# Antibody variants against a DUF4099 domain-containing protein

Target, a DUF4099 domain-containing protein from Bacteroidaceae: MEQKNEHAFKEEQIDWNALAKAGIGREQLEQDGNLALLLQGRKTGIISLRLKTPVIDLATDATLRIVETPEGRPVVEINGIHSEEKQHN

Starting antibody Fv, numbered sequentially along each chain: VH: QVQLVQSGAEVKKPGASVKVSCKASGYTFTVYVMHWVRQAPGQGLEWMGRILPDSGDTKYAPRLQDRVTMTRDTSTSTVYMELSSLRSEDTAVYYCARYRYGPDSYWGQGTTVTVSS VL: DVVMTQSPLSLPVTLGQPASISCKSSQSLLVIDVKNSLNWFQQRPGQSPRRLIYEASNRDSGVPDRFSGSGSGTDFTLKISRVEAEDVGVYYCMQILKFPVTFGQGTRLEIK

Folding the sequences together gives this model.
Amino acid sequence: MEQKNEHAFKEEQIDWNALAKAGIGREQLEQDGNLALLLQGRKTGIISLRLKTPVIDLATDATLRIVETPEGRPVVEINGIHSEEKQHN
Amino acid sequence: QVQLVQSGAEVKKPGASVKVSCKASGYTFTVYVMHWVRQAPGQGLEWMGRILPDSGDTKYAPRLQDRVTMTRDTSTSTVYMELSSLRSEDTAVYYCARYRYGPDSYWGQGTTVTVSS
Amino acid sequence: DVVMTQSPLSLPVTLGQPASISCKSSQSLLVIDVKNSLNWFQQRPGQSPRRLIYEASNRDSGVPDRFSGSGSGTDFTLKISRVEAEDVGVYYCMQILKFPVTFGQGTRLEIK
């Protein structure tokens, strides 16, 4: 369902710990307007992030969006810059 | 011992409705989401929707939302899936399934619904 | 809808040999906590589906360790290190990140 100007999510539903591990702080998102977009269920602008685990070390530019899974759980999805679009468009 | 036991096979004519039941046992019924998935003969799996047994809240696949209704009865730990305005392409095996984000999943034995024109 | 594309659709394998099945999603399944909402199911002939793998790489309870899942984002793989006779069946990937839930077309594994 398409979301409007009203918030579709609450700040408490955001996985702040995971965002912080990726190098993304609440204040950053608030100041650049991305927090409002997230809470509306919309994609952010492009954000630099780093995902580092014992098996992954990925630094990338991406957009984020909160989505509700079919089971009703809010999650923050990552959408990287599509390489084919960068090369061909 | 988690079990999902479904109602028996159905033969229906186009335009009719079918209601399949799925009785759950061996776990706390209201804690886990129940999904319905169908499989046409020789075809793959199609998600139909899910119900939250504690609230009765539902979410249906957009292709089916005008024709599918899911309900539950917490006193008997049973979920129901009703599909209306049946067509020949609704011929399939219908499964209830309990799976969640995380370990362990269980599926009913399946209910064959045949819609003959 | 997120389209899940499996390859191969038919996979004849000699007993004891490895098997590999690819699943590609039309959209990324990665979330910020570094999880992928990708499951693998096995359906043996005449049986209900059984989940093998959740979150791309975690085995469900009771699933033999010869089954392993890998991949991230849009590209995922199910591997069977040594195929046994009981592994005959159809294997499906499934995404549960975006509404509606969608499955791949299935890969039929057969012993040749």
């Amino acid at each position: 369902m398409e979301q409007k100007n009203e918030h579709a999510f609450k700040e408490e539903q955001i996985d702040w710990n995971a965002l912080a591990k990726a190098g993304i702080g609440r204040e950053q998102l608030e100041q650049d307007g991305n927090l409002a977009l997230l809470l509306q269920g919309r994609k952010t602008g492009i954000i630099s992030l780093r995902l580092k685990t014992p098996v992954i070390d990925l630094a990338t530019d991406a957009t984020l969006r909160i989505v509700e899974t079919p089971e009703g759980r809010p999650v923050v999805e990552i959408n990287g810059i599509h390489s084919e679009e960068k090369q061909h468009n | 011992q988690v079990q999902l036991v479904q109602s028996g096979a159905e033969v229906k004519k186009p335009g009719a409705s079918v209601k399949v039941s799925c009785k759950a046992s061996g776990y706390t019924f209201t804690v886990y989401v129940m999904h319905w998935v169908r499989q046409a003969p020789g075809q793959g799996l199609e998600w139909m929707g899910r119900i939250l047994p504690d609230s009765g809240d539902t979410k249906y696949a957009p292709r089916l939302q005008d024709r599918v209704t899911m309900t539950r009865d917490t006193s008997t730990s049973t979920v129901y899936m009703e599909l209306s305005s049946l067509r020949s392409e609704d011929t399939a095996v219908y499964y209830c399934a309990r799976y969640r984000y995380g370990p362990d999943s269980y599926w009913g034995q399946g209910t064959t619904v045949t819609v003959s024109s | 809808d997120v389209v899940m594309t499996q390859s191969p659709l038919s996979l004849p394998v000699t007993l004891g040999q490895p098997a590999s099945i690819s699943c590609k999603s039309s959209q990324s399944l990665l979330v910020i906590d570094v999880k992928n909402s990708l499951n693998w199911f096995q359906q043996r002939p005449g049986q209900s589906p059984r989940r093998l793998i959740y979150e791309a790489s975690n085995r469900d309870s009771g699933v033999p360790d010869r089954f392993s899942g890998s991949g991230s984002g849009t590209d995922f793989t199910l591997k069977i290190s040594r195929v046994e006779a009981e592994d005959v069946g159809v294997y499906y990937c499934m995404q549960i990140l975006k509404f509606p839930v969608t499955f791949g077309q299935g890969t039929r594994l057969e012993i040749k």

All structures and binding outcomes described here are computed predictions, not measurements.

## CDR-L1 and the contacts around target Pro70

What does VL p.Asp33Leu do to the starting design?

Predicted binding is much weaker. VL Asp33, in CDR-L1, lies near target Asp15, so removing its charge might be expected to ease repulsion. Yet the leucine mutant cannot be placed reliably on the target, and the original contact does not explain why.

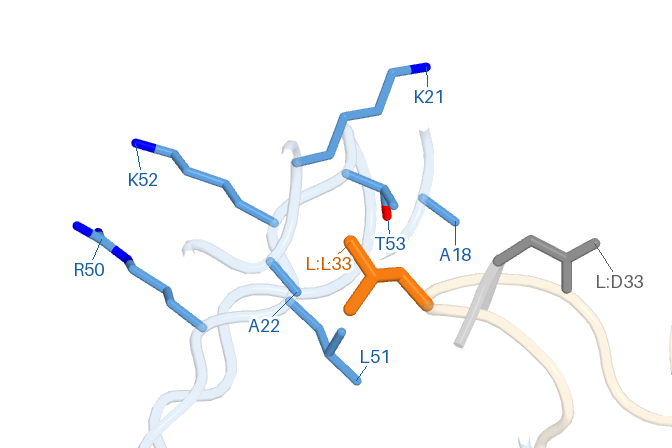
VL p.Asp33Leu overlaid on the starting pose, with the old side chain gray, the new one orange and target residues, including Ala18, Lys21 and Leu51, blue. Throughout, dashed lines are the polar contacts of just the one model drawn; the text follows the consensus of the predictions, so the two can differ.

How does VH p.Arg50Lys + p.Arg100His fare?

It comes out far behind the starting design in the prediction. VH Arg50 hydrogen-bonds to the backbone of target Pro70, while VH Arg100 only grazes target Glu71. The mutant has no dependable binding pose. Lysine keeps the charge but may lack the reach for that bond, although the two changes cannot be judged separately.

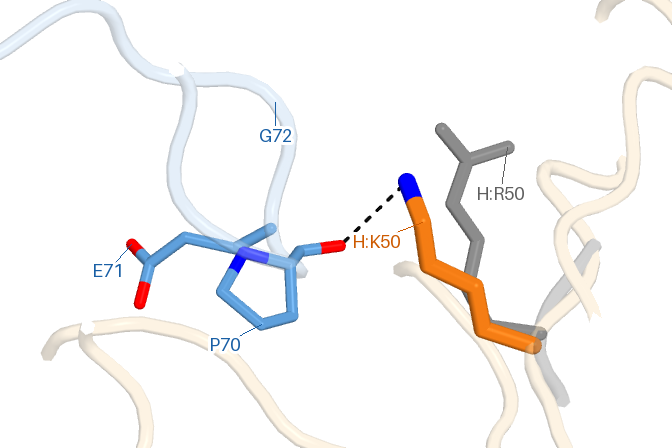
VH p.Arg50Lys beside target Pro70, Glu71 and Gly72.

What follows from VL p.Leu30Tyr?

Predicted binding weakens sharply. VL Leu30 rests against target Ile78, a strand residue, and their backbones share a hydrogen bond. With tyrosine, no convincing complex emerges. A rigid ring with a polar tip may fit poorly where the two backbones must lie close.

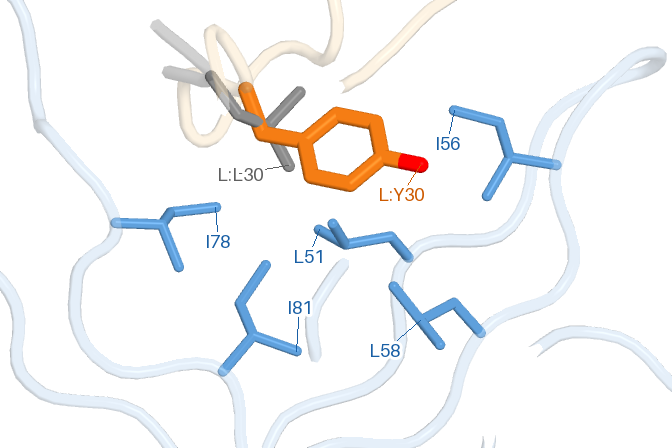
VL p.Leu30Tyr among target Leu51, Ile56, Leu58 and Ile78.

Where does VH p.Arg50Lys + p.Tyr101Lys stand?

The prediction puts it far behind, so the starting design remains the working design. The changes affect both the bond from VH Arg50 to target Pro70 and the packing of VH Tyr101 against target Arg73, and the mutant's placement is uncertain. A lysine near target Arg73 could be repelled, but neither change is tested alone.

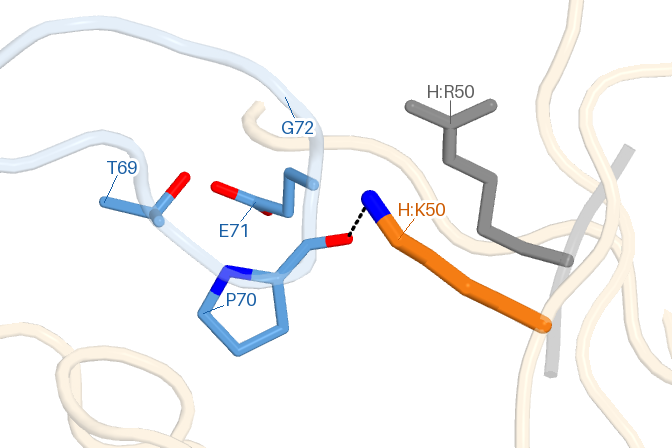
VH p.Arg50Lys with target Thr69, Pro70, Glu71 and Gly72.

## The CDR3 loops

What is the effect of VL p.Phe99Ser?

Predicted binding is stronger, and this mutant becomes the working design. At this CDR-L3 position, phenylalanine and serine both merely brush target Pro70. Elsewhere, VL Ser28 gains a hydrogen bond to the backbone of target Ile78. Removing a bulky ring that contributes little contact may let the VL loops settle more favorably.

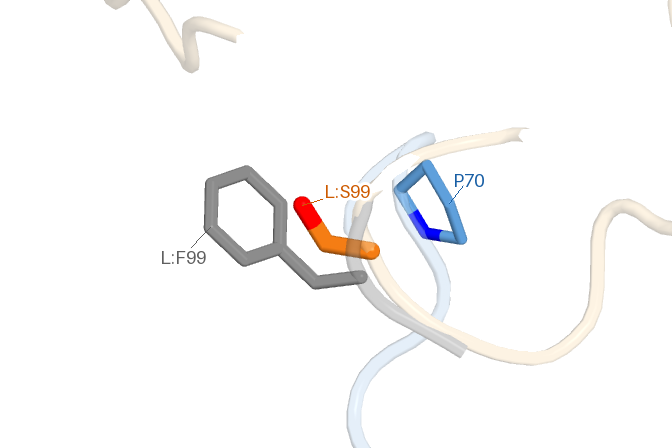
VL p.Phe99Ser near target Pro70.

How does VH p.Tyr101Asn compare with this working design?

It comes out far ahead in the prediction and is carried forward. The CDR-H3 tyrosine lies against target Arg73, whereas the asparagine forms a backbone hydrogen bond with target Glu71. VH Val33 stops packing against that glutamate. A smaller polar residue may let CDR-H3 meet the target loop in a better geometry for hydrogen bonding.

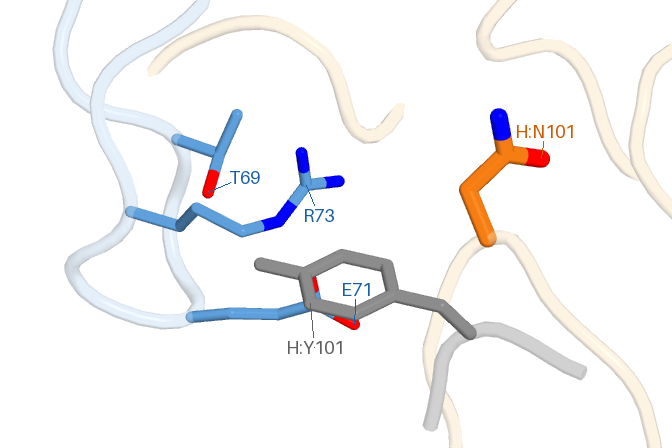
VH p.Tyr101Asn with target Thr69, Glu71 and Arg73.

What happens with VH p.Tyr99Leu?

Predicted binding is weaker, and the change is dropped. Neither residue keeps a consistent contact with the target, so the effect is probably indirect. VL Ser28 loses its bond to target Ile78, and VL Leu97 its packing against target Val67. New contacts of VH Val33 with target Glu71 and VL Val31 with target Val76 apparently do not compensate.

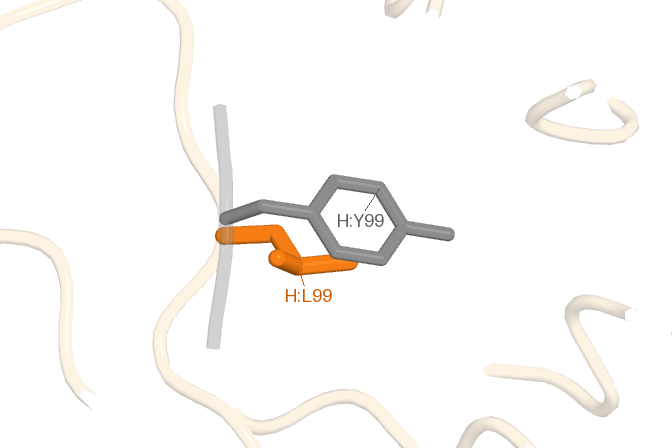
VH p.Tyr99Leu, with no target residue near enough to draw.

## The VL loops against the target's helix and strands

What does VL p.Ile32Leu do?

The mutant falls far behind in the prediction. VL Ile32 nestles against target Ala18 and Leu19 in a helix and Val76 and Ile78 in a strand, and pairs its backbone with target Val76. The leucine mutant docks differently, with the new side chain against target Ala20. Since the two residues are equal in size, isoleucine's branching next to the backbone probably matters.

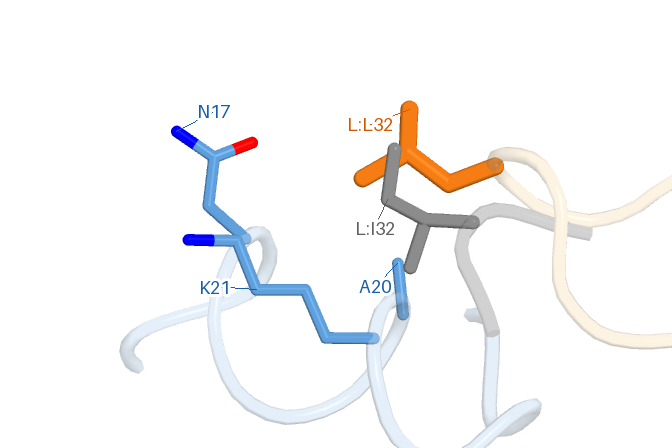
VL p.Ile32Leu near target Asn17, Ala20 and Lys21, with the earlier binder overlaid on the new pose.

What comes of VL p.Leu97Val?

Binding is predicted to be far weaker. VL Leu97, in CDR-L3, leans on target Val67 in a strand, while valine holds no regular contact and is probably too short to reach. VL Ser28 also loses its bond to target Ile78, and VH Arg100 its packing against target Glu71.

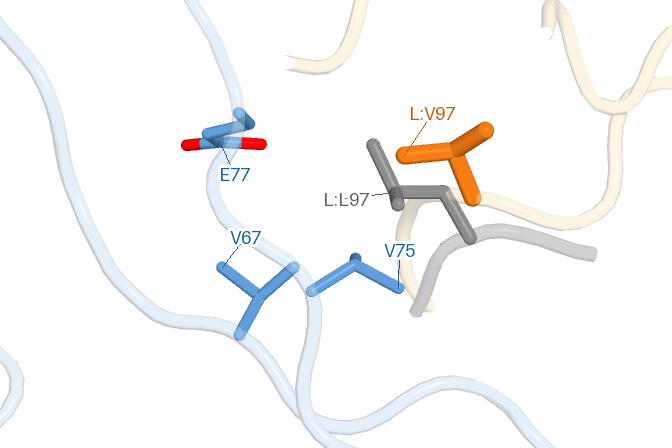
VL p.Leu97Val with target Val67, Val75 and Glu77.

How does the working design respond to VL p.Asp33Asn?

Its predicted binding is much weaker. Asparagine removes the like-charge pairing with target Asp15, but finds no lasting partner, and the antibody adopts another pose. Both neutral replacements, leucine and asparagine, therefore fare badly. The carboxylate may support the loop's shape or the wider charge balance, though the contacts do not establish this.

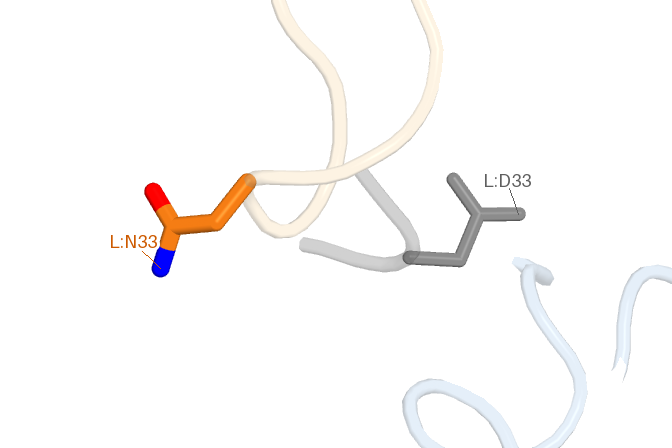
VL p.Asp33Asn, with the earlier binder overlaid on the new pose and no target residue near enough to draw.

Where does VL p.Ile96Tyr + p.Ser99Tyr land?

It lands far behind the working design in the prediction. VL Ile96 sits snugly on target Pro70, whereas its replacement only skims target Thr69 and Pro70. VL Tyr99, like the serine, hardly meets that proline, and the bond from VL Ser28 to target Ile78 disappears. The rings may be too bulky for CDR-L3 to seat well, but either change could be responsible.

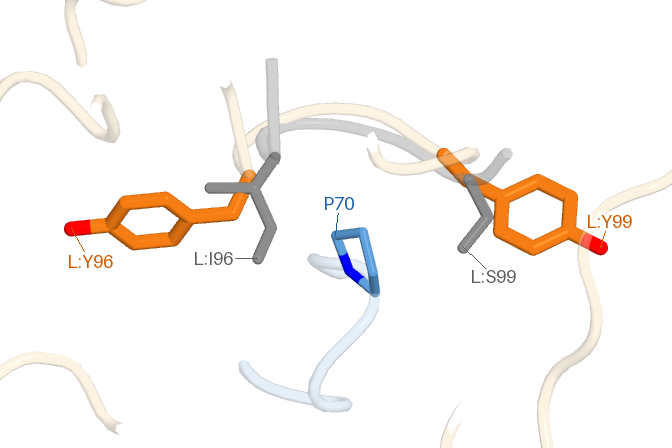
VL p.Ile96Tyr + p.Ser99Tyr beside target Pro70.

What is the result of VL p.Leu97Ser?

Predicted binding is much weaker. Leucine covers target Val67, but with serine the antibody has no trustworthy placement. A small polar side chain probably cannot supply the nonpolar contact that this strand calls for.

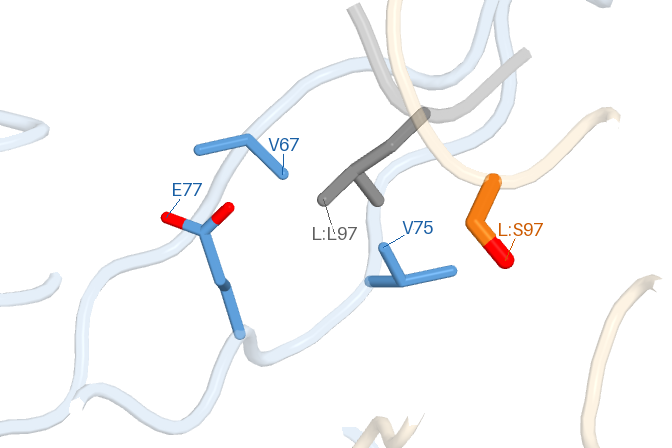
VL p.Leu97Ser near target Val67, Val75 and Glu77.

How does VL p.Val34Phe + p.Leu97Ile compare?

The pair comes out far behind in the prediction. VL Val34 lies against target Leu51 and Thr53, while phenylalanine spreads across target Ala22, Leu51, Leu58 and Ile78. At VL position 97, isoleucine trades firm contact with target Val67 for glancing contacts with it and nearby residues. That loss fits the other replacements of VL Leu97, although the phenylalanine could also be at fault despite its broader contact.

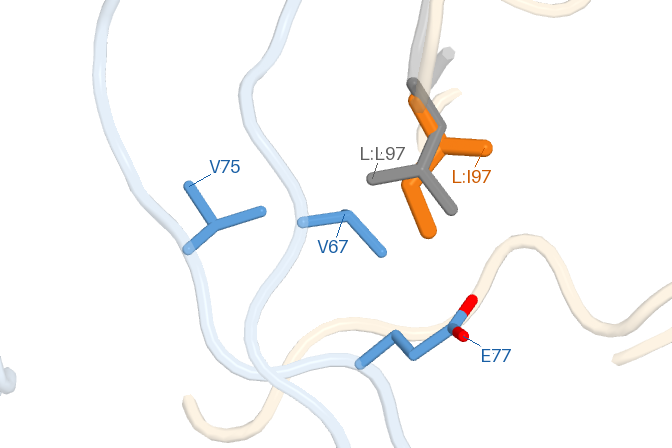
VL p.Leu97Ile with target Val67, Val75 and Glu77.

## VH and VL around the target's loop and strands

What does VH p.His35Phe bring?

Predicted binding is far weaker. Both histidine and phenylalanine make only faint contact with target Pro70. Around target Glu71, packing passes from VH Arg100 to VH Val33 and Tyr99. These contacts do not explain so large a loss, though histidine's polar ring may help organize the antibody's own loops.

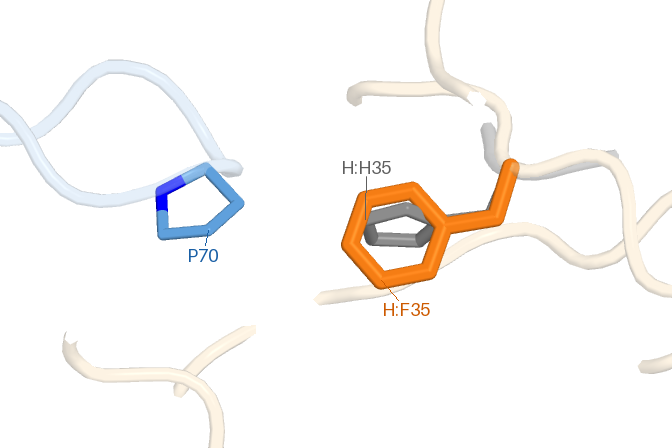
VH p.His35Phe near target Pro70.

How does VL p.Leu97Lys fare?

The prediction places it far behind. Lysine gives up the contact with target Val67 and instead lies along target Glu77, forming a salt bridge. The antibody shifts, and VL Ser28 loses its bond to target Ile78. A new charge pair apparently cannot replace leucine's nonpolar fit.

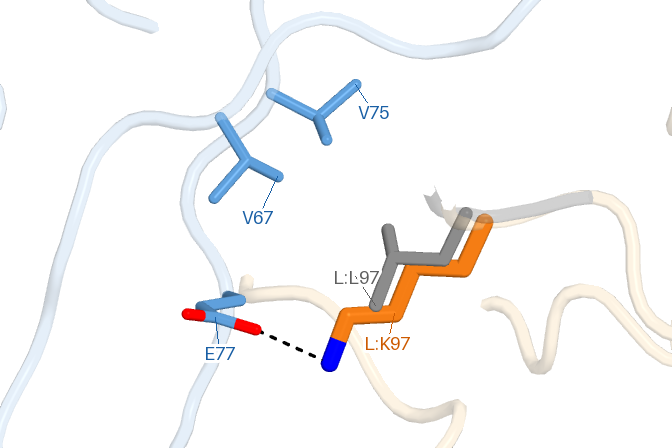
VL p.Leu97Lys among target Val67, Val75 and Glu77.

What happens with VH p.Leu52Asn + VL p.Asp33Leu?

Predicted binding weakens greatly. In the working design, VH Leu52 just reaches target Glu71 and VL Asp33 sits near target Asp15, while the mutant yields no reliable complex. VL p.Asp33Leu alone has the same effect on the starting design, so it is the likelier cause, and the role of the VH change remains unknown.

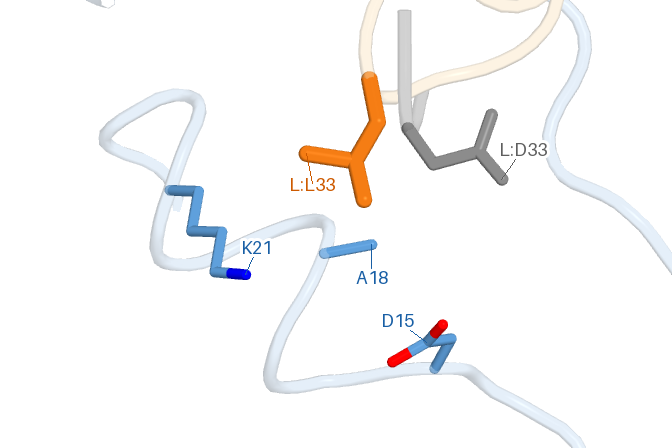
VL p.Asp33Leu with target Asp15, Ala18 and Lys21.

What is the effect of VH p.Val33Ser + VL p.Val34Gly?

Predicted binding is stronger, and the mutant becomes the working design. VH Val33 grazes target Pro70 and Glu71, and serine grazes only the glutamate, against which VH Arg100 no longer packs. In VL, glycine reduces valine's packing against target Leu51 and Thr53 to light contact. Meanwhile, VL Leu30 gains contact with target Leu51, and VL Ile32 with target Ala22. Glycine may give CDR-L1 the room or flexibility to settle closer, but neither change can be credited alone.

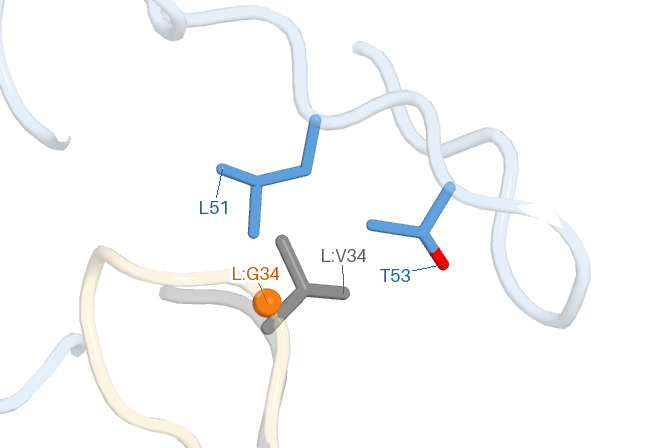
VL p.Val34Gly beside target Leu51 and Thr53.

What follows from VL p.Leu30Val?

It comes out far behind the working design in the prediction. Leucine contacts target Leu51 and Ile78 and pairs its backbone with the latter. Valine keeps only the packing against target Ile78, the antibody shifts, and VL Ser28 loses its bond to the same residue. With tyrosine also faring badly, this position seems to need leucine's particular length and shape.

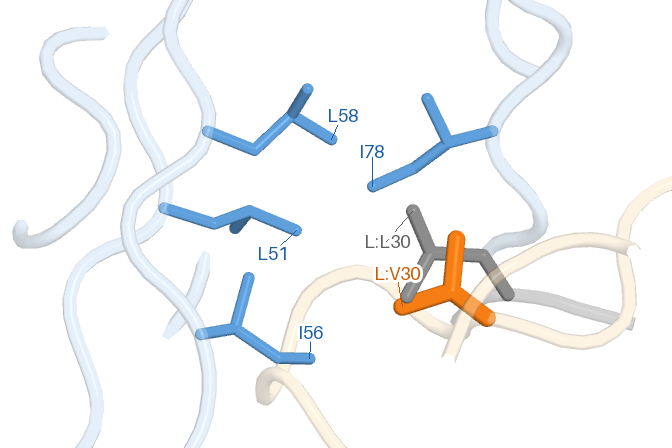
VL p.Leu30Val among target Leu51, Ile56, Leu58 and Ile78.

## The whole interface

The best design of the series carries VH p.Val33Ser + p.Tyr101Asn and VL p.Val34Gly + p.Phe99Ser. Its predicted binding is much stronger than that of the starting design, and its interface is modelled with confidence.

Its sequence: VH: QVQLVQSGAEVKKPGASVKVSCKASGYTFTVYSMHWVRQAPGQGLEWMGRILPDSGDTKYAPRLQDRVTMTRDTSTSTVYMELSSLRSEDTAVYYCARYRNGPDSYWGQGTTVTVSS VL: DVVMTQSPLSLPVTLGQPASISCKSSQSLLVIDGKNSLNWFQQRPGQSPRRLIYEASNRDSGVPDRFSGSGSGTDFTLKISRVEAEDVGVYYCMQILKSPVTFGQGTRLEIK

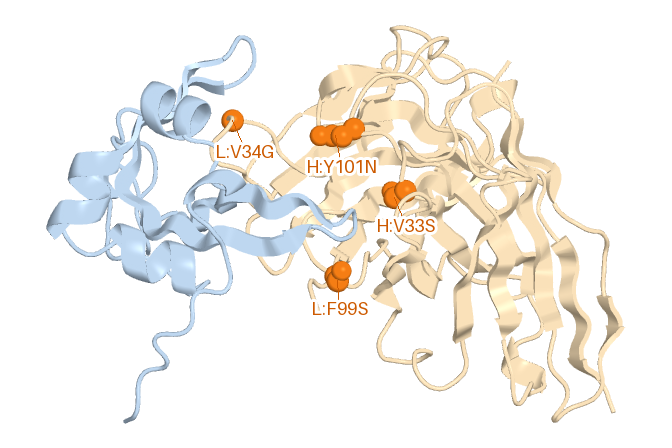
The whole final complex, with the target pale blue, the binder pale orange and the side chains that differ from the start as orange spheres.

The predictions favor a CDR-L1 that pairs its backbone with target Val76 and Ile78 and presents closely fitted aliphatic side chains. That means leucine at VL position 30, against target Leu51 and Ile78, and isoleucine at VL position 32, between the target's helix and strand. VL Val31 on target Val75 and the bond from VL Ser28 to target Ile78 complete this patch. Aspartate is preferred at VL position 33 despite nearby target Asp15.

In CDR-L3, they favor VL Leu97 on target Val67, with nonpolar VL Ile96 and Val101 around target Pro70. VH Arg50 bonds to that proline's backbone, and the ring of VH Tyr99 rests on target Glu71. VH Lys59 and VL Lys98 form salt bridges with target Glu68 and Glu77 respectively, although neither lysine is varied here.

Around this core, the predictions favor small polar residues at VL position 99 and VH position 101, along with VH Ser33 and VL Gly34 as a pair. They disfavor reshaping VL Leu30, Ile32 or Leu97 even conservatively, neutralizing VL Asp33, placing phenylalanine at VH position 35 or leucine at VH position 99, and loading CDR-L3 with tyrosines.